# A nanobody against Mediator subunit 31

The surface covered by this nanobody consisted of neighbouring helices and the N-terminal loop of Mediator of RNA polymerase II transcription subunit 31, and it mixed aromatic, aliphatic and charged side chains. All structures and binding effects described here came from computation rather than measurement.

Target sequence: MAAAVAMETDDAGNRLRFQLELEFVQCLANPNYLNFLAQRGYFKDKAFVNYLKYLLYWKDPEYAKYLKYPQCLHMLELLQYEHFRKELVNAQCAKFIDEQQILHWQHYSRKRMRLQQALAEQQQQNNTSGK

Starting nanobody: EVQLVESGGGLVQPGGSLRLSCTASGMDDEVSIMGWYRQAPGNQRELAATIIGPGLTGYADSVKGRFTISRDKNTVYLQMNSLKPEDTAVYYCHLQIIYGPRSYENYWGQGTQVTVSS

In silico complex, binder last:
């Protein structure tokens, strides 16, 4: 549920923007919300796609420490790919993501990264050792 | 050049409603946030409502539950219901074009007067 935040001064405008973006970026962890955005045509809006790219700054530990649902960062990374955005129009894609349970996306991302590192190390060993 | 065109202000009795609109022009595909600030005589300009992304909204406590902000592309709307004399102010459309987390430009409309008086 999105939270409404009171503004007190012009300097507080930056604080409100931060709070609203914090809530929005975390909404991206919800596959039904992603399907909603896709079906409403938001991913066809170039300005909105640029906004998703701008939100990548939440990957910086200085900002990431505030995330209650850090799996949203994995979704945000996938949203940078046009084919993923196109797949989200199909409600079955959202249902599949939901069935994999959102809490496992951090583990999945770490597992993929370790596997990719292991494959890269195996490739280097094969190339350098000659056997 | 970025321009903001506001409309919908006026005089209304307490309990009445008004709908403000503001259209931004001169933009391309820039990332932006839109909202409404207000300034009563003798007071500092204060945020009334703001909207980011496809529907995340923020409201001042004084208008929460009575005002509704919405956005369609480069046009932002403020539906003001159950208006009170305390809502009397000049309402300013606000556009923030964002280039990064600490890099942005602010644009303001000319203001539209809202007067709530019996």
């Amino acid at each position: 549920m999105a939270a409404a935040v009171a503004m007190e001064t012009d300097d507080a405008g930056n604080r409100l923007r931060f709070q609203l973006e914090l809530e929005f970026v975390q909404c991206l962890a919800n596959p039904n919300y992603l399907n909603f955005l896709a079906q409403r045509g938001y991913f066809k809006d170039k300005a909105f796609v640029n906004y998703l790219k701008y939100l990548l700054y939440w990957k910086d530990p200085e900002y990431a420490k505030y995330l209650k649902y850090p799996q949203c960062l994995h979704m945000l990374e996938l949203l940078q790919y046009e084919h993923f955005r196109k797949e989200l129009v199909n409600a079955q894609c959202a249902k599949f993501i939901d069935e994999q349970q959102i809490l496992h996306w951090q583990h999945y991302s770490r597992k993929r990264m370790r596997l990719q590192q292991a494959l890269a190390e195996q490739q280097q060993q094969n190339n350098t050792s000659g056997k | 050049e970025v321009q903001l065109v506001e409309s919908g202000g006026g005089l209304v009795q307490p309990g009445g409603s008004l709908r403000l609109s503001c259209t931004a022009s001169g933009m391309d595909d820039e990332v932006s946030i839109m909202g409404w600030y207000r300034q009563a005589p003798g007071n500092q300009r204060e945020l009334a409502a703001t909207i980011i992304g496809p529907g995340l909204t923020g409201y001042a406590d004084s208008v929460k539950g009575r005002f509704t902000i919405s956005r369609d592309k480069n046009t932002v709307y403020l539906q003001m219901n159950s208006l009170k004399p305390e809502d009397t102010a000049v309402y300013y459309c606000h556009l923030q074009i964002i280039y990064g987390p600490r890099s942005y430009e602010n644009y303001w409309g000319q203001g539209t007067q809202v007067t709530v008086s019996s």

Residues were numbered sequentially along each chain, without an antibody numbering scheme. Each step modified the current lead, the best design up to that point, and was compared with it.

## CDR2 and the target helices

Step 1 introduced I52T in CDR2, and the variant was predicted to bind far better. The starting nanobody could not be placed reliably on the target, whereas the variant settled with Thr52 against the target's Leu20. Threonine keeps the branched shape of isoleucine but is smaller and more polar, so it may have suited a confined site. This design became the current lead.

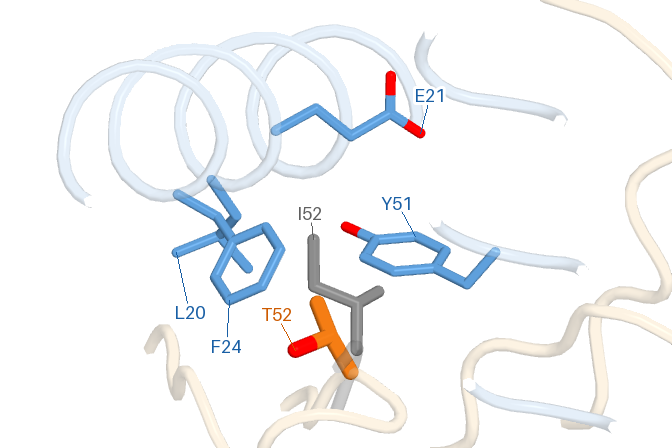
I52T is shown with the old side chain in gray, the new one in orange, and target residues Leu20, Glu21, Phe24 and Tyr51 in blue. Dashes in these pictures mark polar contacts in a single prediction; the description keeps to bonds found in a majority of the models.

With G53S, in step 2, predicted binding was worse. Gly53 had no stable partner, while serine lay against the target's Tyr51. Elsewhere, binder Arg45 gained contact with target Met7, and binder Ile98 lost target Arg17. That loss, or a hydroxyl poorly matched to an aromatic surface, may have outweighed the gains.

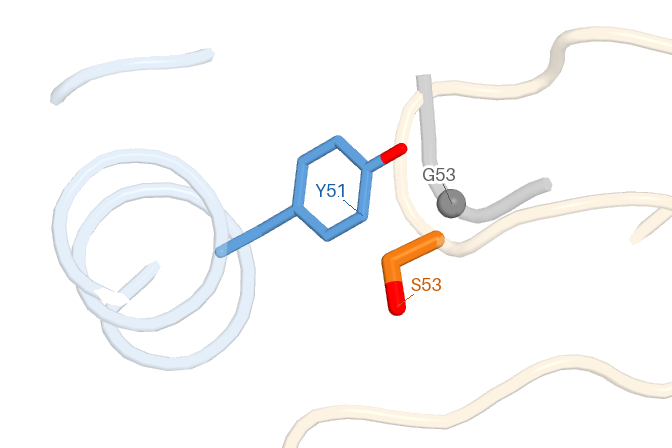
G53S is shown beside target Tyr51.

## Around the three CDRs

The N106I variant of step 3 was predicted to bind worse. In CDR3, Asn106 had only grazed the target's Ala6 and Thr9. Isoleucine instead met target Asp10, which also gained hydrogen bonds from binder Tyr37 and His94. A hydrophobic group beside a carboxylate may have cost more than those bonds returned.

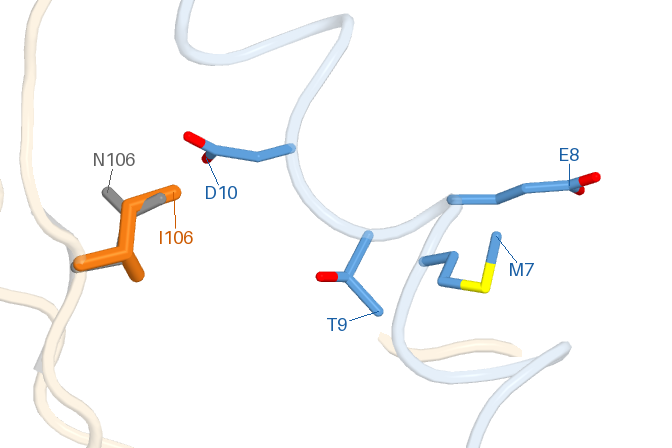
N106I is shown with target Met7, Glu8, Thr9 and Asp10.

Step 4 placed V31D in CDR1, and the nanobody was predicted to bind far worse. Val31 had nestled among the target's Asn50, Tyr51 and Tyr54, but the variant had no dependable placement. Burying a charge against two aromatic rings was the likely penalty.

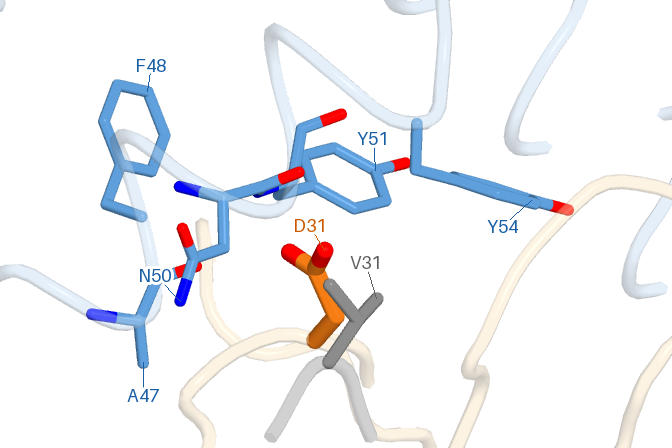
V31D is laid onto the earlier design's pose, near target Asn50, Tyr51 and Tyr54.

Step 5 combined P54Q and Y107W, giving far worse predicted binding. Binder Pro54 had rested against the target's Phe24, Phe48 and Tyr51, while binder Tyr107 had no consistent contact. The variant's binding mode was uncertain. A polar glutamine could have disrupted the aromatic patch, although neither substitution was tested alone.

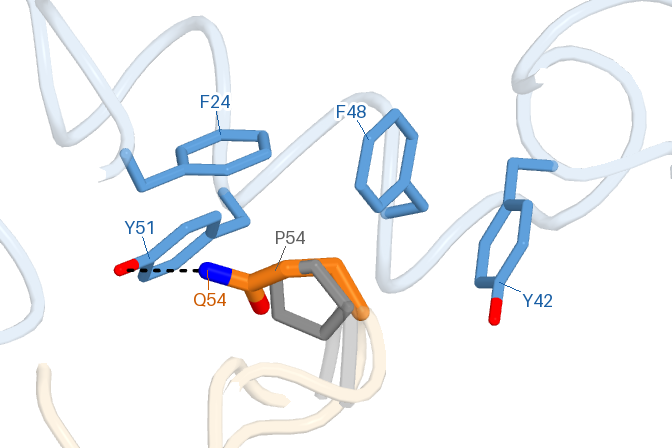
P54Q is shown among target Phe24, Tyr42, Phe48 and Tyr51.

In step 6, E30R was predicted to make the nanobody bind worse. Glu30 had brushed the target's Ala47, and arginine found no lasting partner. So small a contact change did not explain the result, though the charge reversal may have mattered.

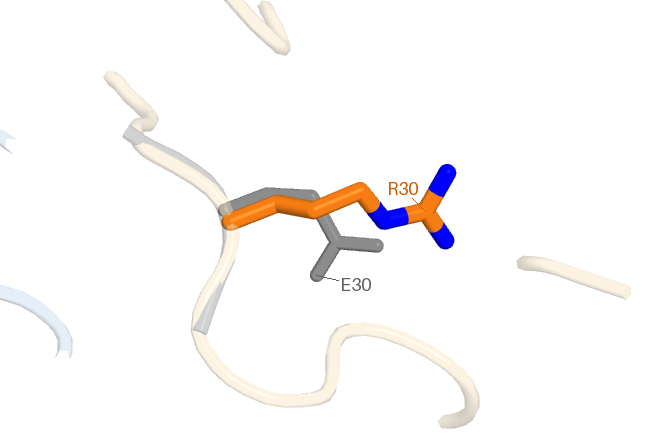
E30R is shown with no target residue close enough to be drawn.

Step 7 trimmed a CDR3 side chain with Y104A, and the design was predicted to bind worse. Tyr104 had both leaned on and hydrogen-bonded to the target's Asn14, whereas alanine held no contact. A new hydrogen bond from binder Tyr37 to target Asp10 apparently did not compensate.

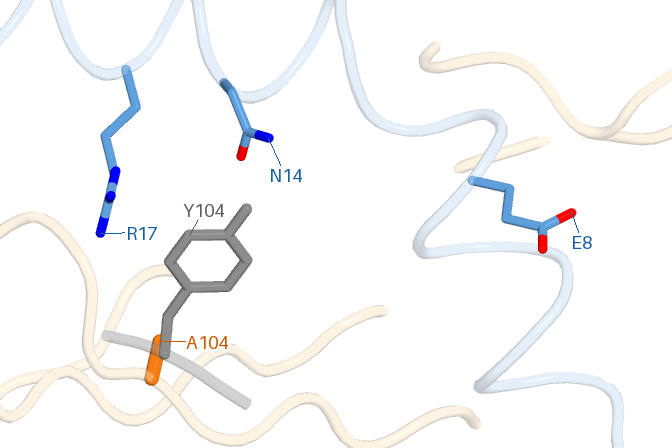
Y104A is shown with target Glu8, Asn14 and Arg17.

G100F, in step 8, left predicted binding far worse. Gly100 had made only glancing contact with the target's Arg17 and Tyr54, and no reliable complex emerged with phenylalanine. The ring may have lacked room, or CDR3 may have needed the backbone freedom of glycine.

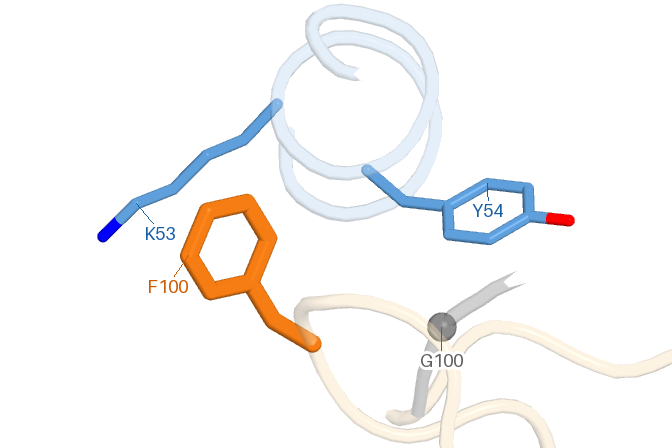
G100F is laid onto the earlier design's pose, beside target Lys53 and Tyr54.

Step 9 paired V31D with G53S, and the pair was predicted to bind far worse. The contacts of Val31 with target Asn50, Tyr51 and Tyr54 gave way to an undefined pose. V31D alone had done the same, and serine at the previously unengaged position 53 offered no rescue.

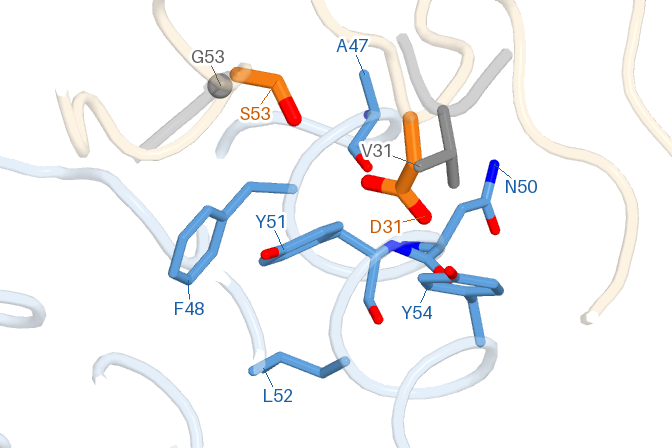
V31D and G53S are laid onto the earlier design's pose, with target Phe48, Asn50, Tyr51 and Tyr54.

Step 10 tested Y107H, which was predicted to bind worse. Neither tyrosine nor histidine engaged the target consistently, so the contacts left this result unexplained.

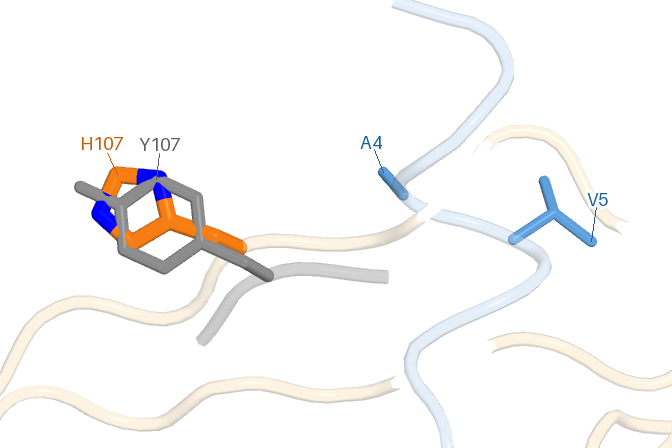
Y107H is shown near target Ala4 and Val5.

After T50F in step 11, the nanobody was predicted to bind far worse. Thr50 of CDR2 had sat against the target's Leu16, and the variant could not be positioned with confidence. Although phenylalanine is chemically compatible with leucine, it was probably too large for this space.

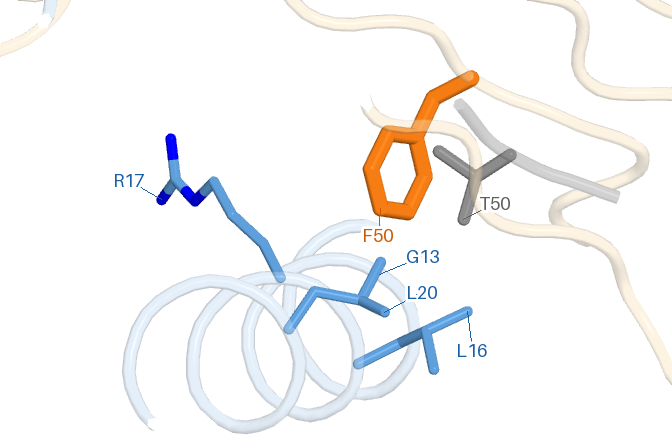
T50F is shown with target Gly13, Leu16, Arg17 and Leu20.

Step 12 made the CDR3 substitution I98F, with worse predicted binding. Ile98 had bridged the target's Arg17 and Tyr54, but phenylalanine retained only Tyr54. The hydrogen bond from binder Tyr104 to target Asn14 also disappeared, suggesting that the ring disturbed the surrounding loop.

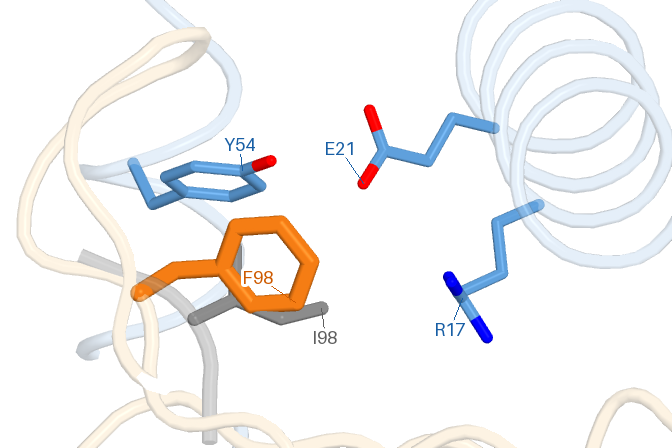
I98F is shown with target Arg17, Glu21 and Tyr54.

D29P and Y107H came together in step 13 and were predicted to bind far worse. Binder Asp29 had contacted target Lys46 and formed a backbone hydrogen bond to target Asn50, while position 107 had no regular partner. The variant lacked a credible pose. Proline restricts the backbone and has no amide hydrogen, so it may have broken that arrangement, but Y107H was already unfavourable alone.

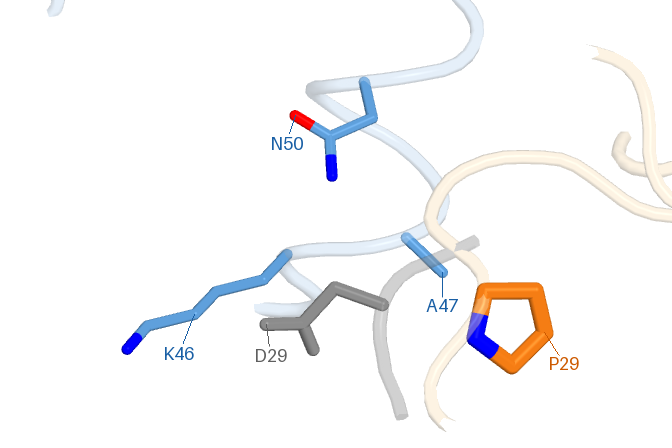
D29P is laid onto the earlier design's pose, near target Lys46, Ala47 and Asn50.

## The tip of CDR2

Step 14 combined P54A and L56F, and the design was predicted to bind far better. Ala54 kept proline's contacts with target Phe24 and Tyr51 but lost Phe48. Phe56 retained leucine's contacts with target Leu20 and Phe24 and extended to Glu23 and Cys27. Broader coverage of this helix by the ring was a plausible cause, although the two substitutions were not separated. Both were carried into the current lead.

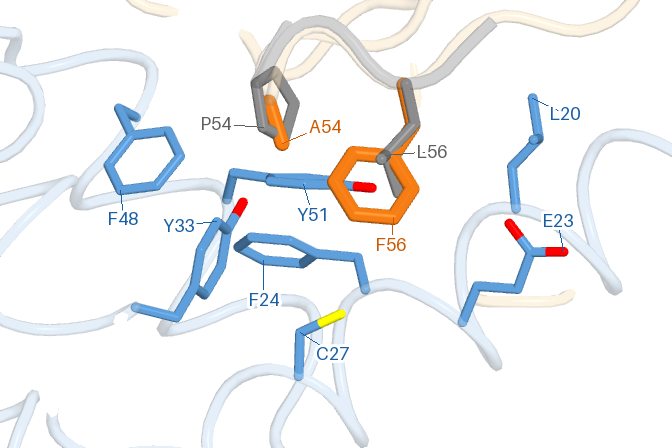
P54A and L56F are shown with target Leu20, Glu23, Phe24, Cys27, Phe48 and Tyr51.

With G53V, in step 15, the nanobody was predicted to bind better. In the current lead, Gly53 had only skimmed the target's Tyr42 and Phe48. Valine fitted against target Phe48 and Tyr51, and binder Ala54 also gained contact with Phe48. A nonpolar side chain seemed to suit these rings more than serine had, though serine was tested in a different version of the loop. G53V was kept.

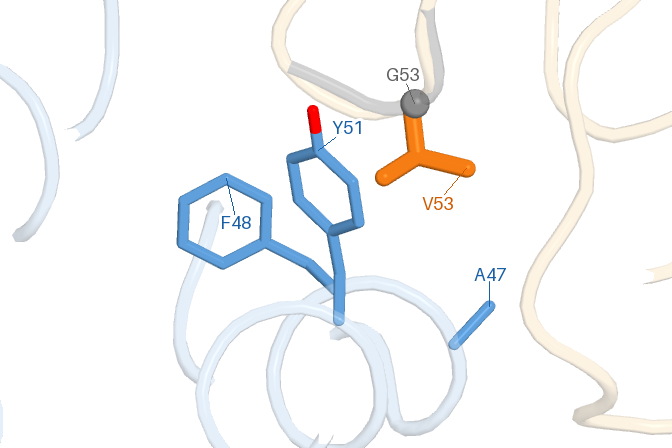
G53V is shown with target Ala47, Phe48 and Tyr51.

## CDR3 and the flanks of CDR2

Step 16 introduced Y104D, and predicted binding was far worse. By then, Tyr104 made only faint contact with target Glu8 and Arg17. Aspartate held none, and the nanobody shifted. Binder Ile98 gained target Tyr51, and binder Tyr99 gained target Asn50 and Lys53, but binder Val31, Ala54 and Pro101 lost target Tyr54, Phe48 and Tyr57, respectively. Together with Y104A, this suggested that the tyrosine helped position CDR3, with a negative charge near target Glu8 perhaps adding to the cost.

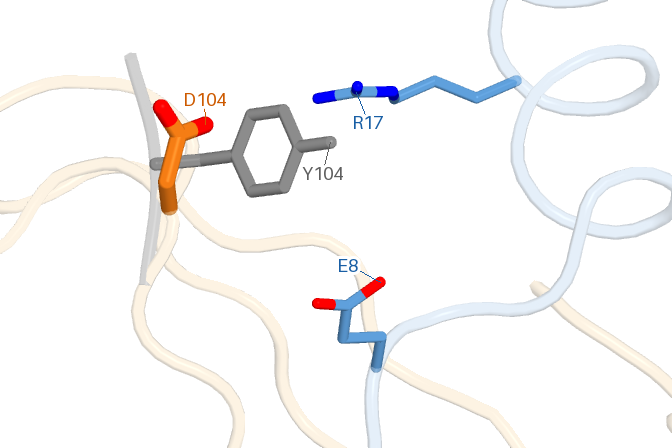
Y104D is shown with target Glu8 and Arg17.

The T57A variant of step 17 was predicted to bind about as well as the current lead. Both side chains lay at the edge of contact with target Leu20, consistent with a minor role for this position. The substitution was not kept.

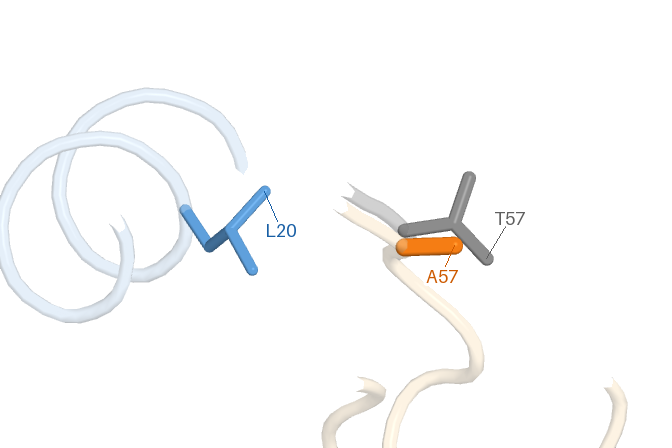
T57A is shown beside target Leu20.

Step 18 tested T52L, which was predicted to bind far worse. Leucine preserved threonine's contact with target Leu20 and added Glu21, but binder Ala54 lost target Phe48. As with the original isoleucine, a larger and wholly nonpolar residue here may have kept CDR2 from seating properly.

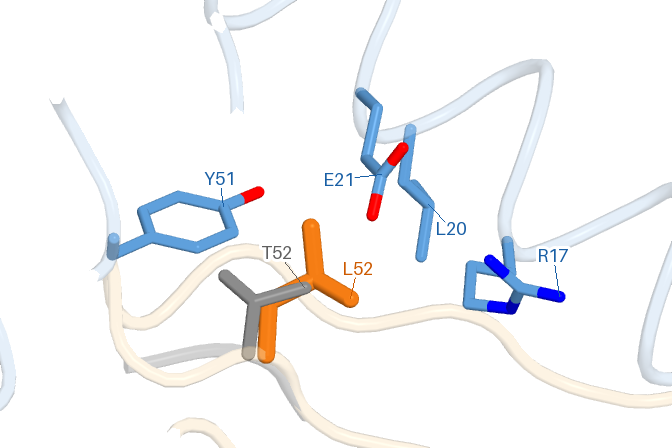
T52L is shown with target Arg17, Leu20, Glu21 and Tyr51.

## The whole interface

The best design came from step 15 and carried I52T, G53V, P54A and L56F. It had a confidently modelled interface and was predicted to bind far better than the starting nanobody.

Final nanobody: EVQLVESGGGLVQPGGSLRLSCTASGMDDEVSIMGWYRQAPGNQRELAATITVAGFTGYADSVKGRFTISRDKNTVYLQMNSLKPEDTAVYYCHLQIIYGPRSYENYWGQGTQVTVSS

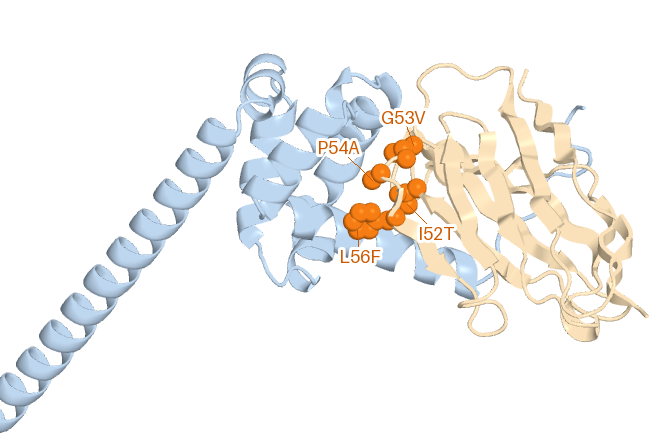
The final complex is shown with the target in pale blue, the binder in pale orange and the side chains that differ from the start as orange spheres.

The predictions favoured a CDR2 with compact threonines at positions 50 and 52, against target Leu16 and Leu20. They also favoured a nonpolar tip of Val53, Ala54 and Phe56 over target Phe24, Cys27, Phe48 and Tyr51. In CDR1, the preferred design kept a small hydrophobic Val31 against target Tyr51 and Tyr54, along with the backbone hydrogen bond of Asp29. In CDR3, it kept aliphatic Ile98, flexible Gly100 and aromatic Tyr104.

Several untested positions completed the modelled interface. Binder Pro101 formed a backbone hydrogen bond to target Arg17, binder Arg102 formed a salt bridge with target Glu62, and binder Tyr37, Arg45, His94 and Trp108 held the target's N-terminal loop.

The predictions argued against added bulk at binder positions 50, 52, 98 and 100, against negative charge at 31 and 104 and, more tentatively, against polar side chains at 53 and 54. New contacts alone were a poor guide, since several variants gained them and were still predicted to bind worse.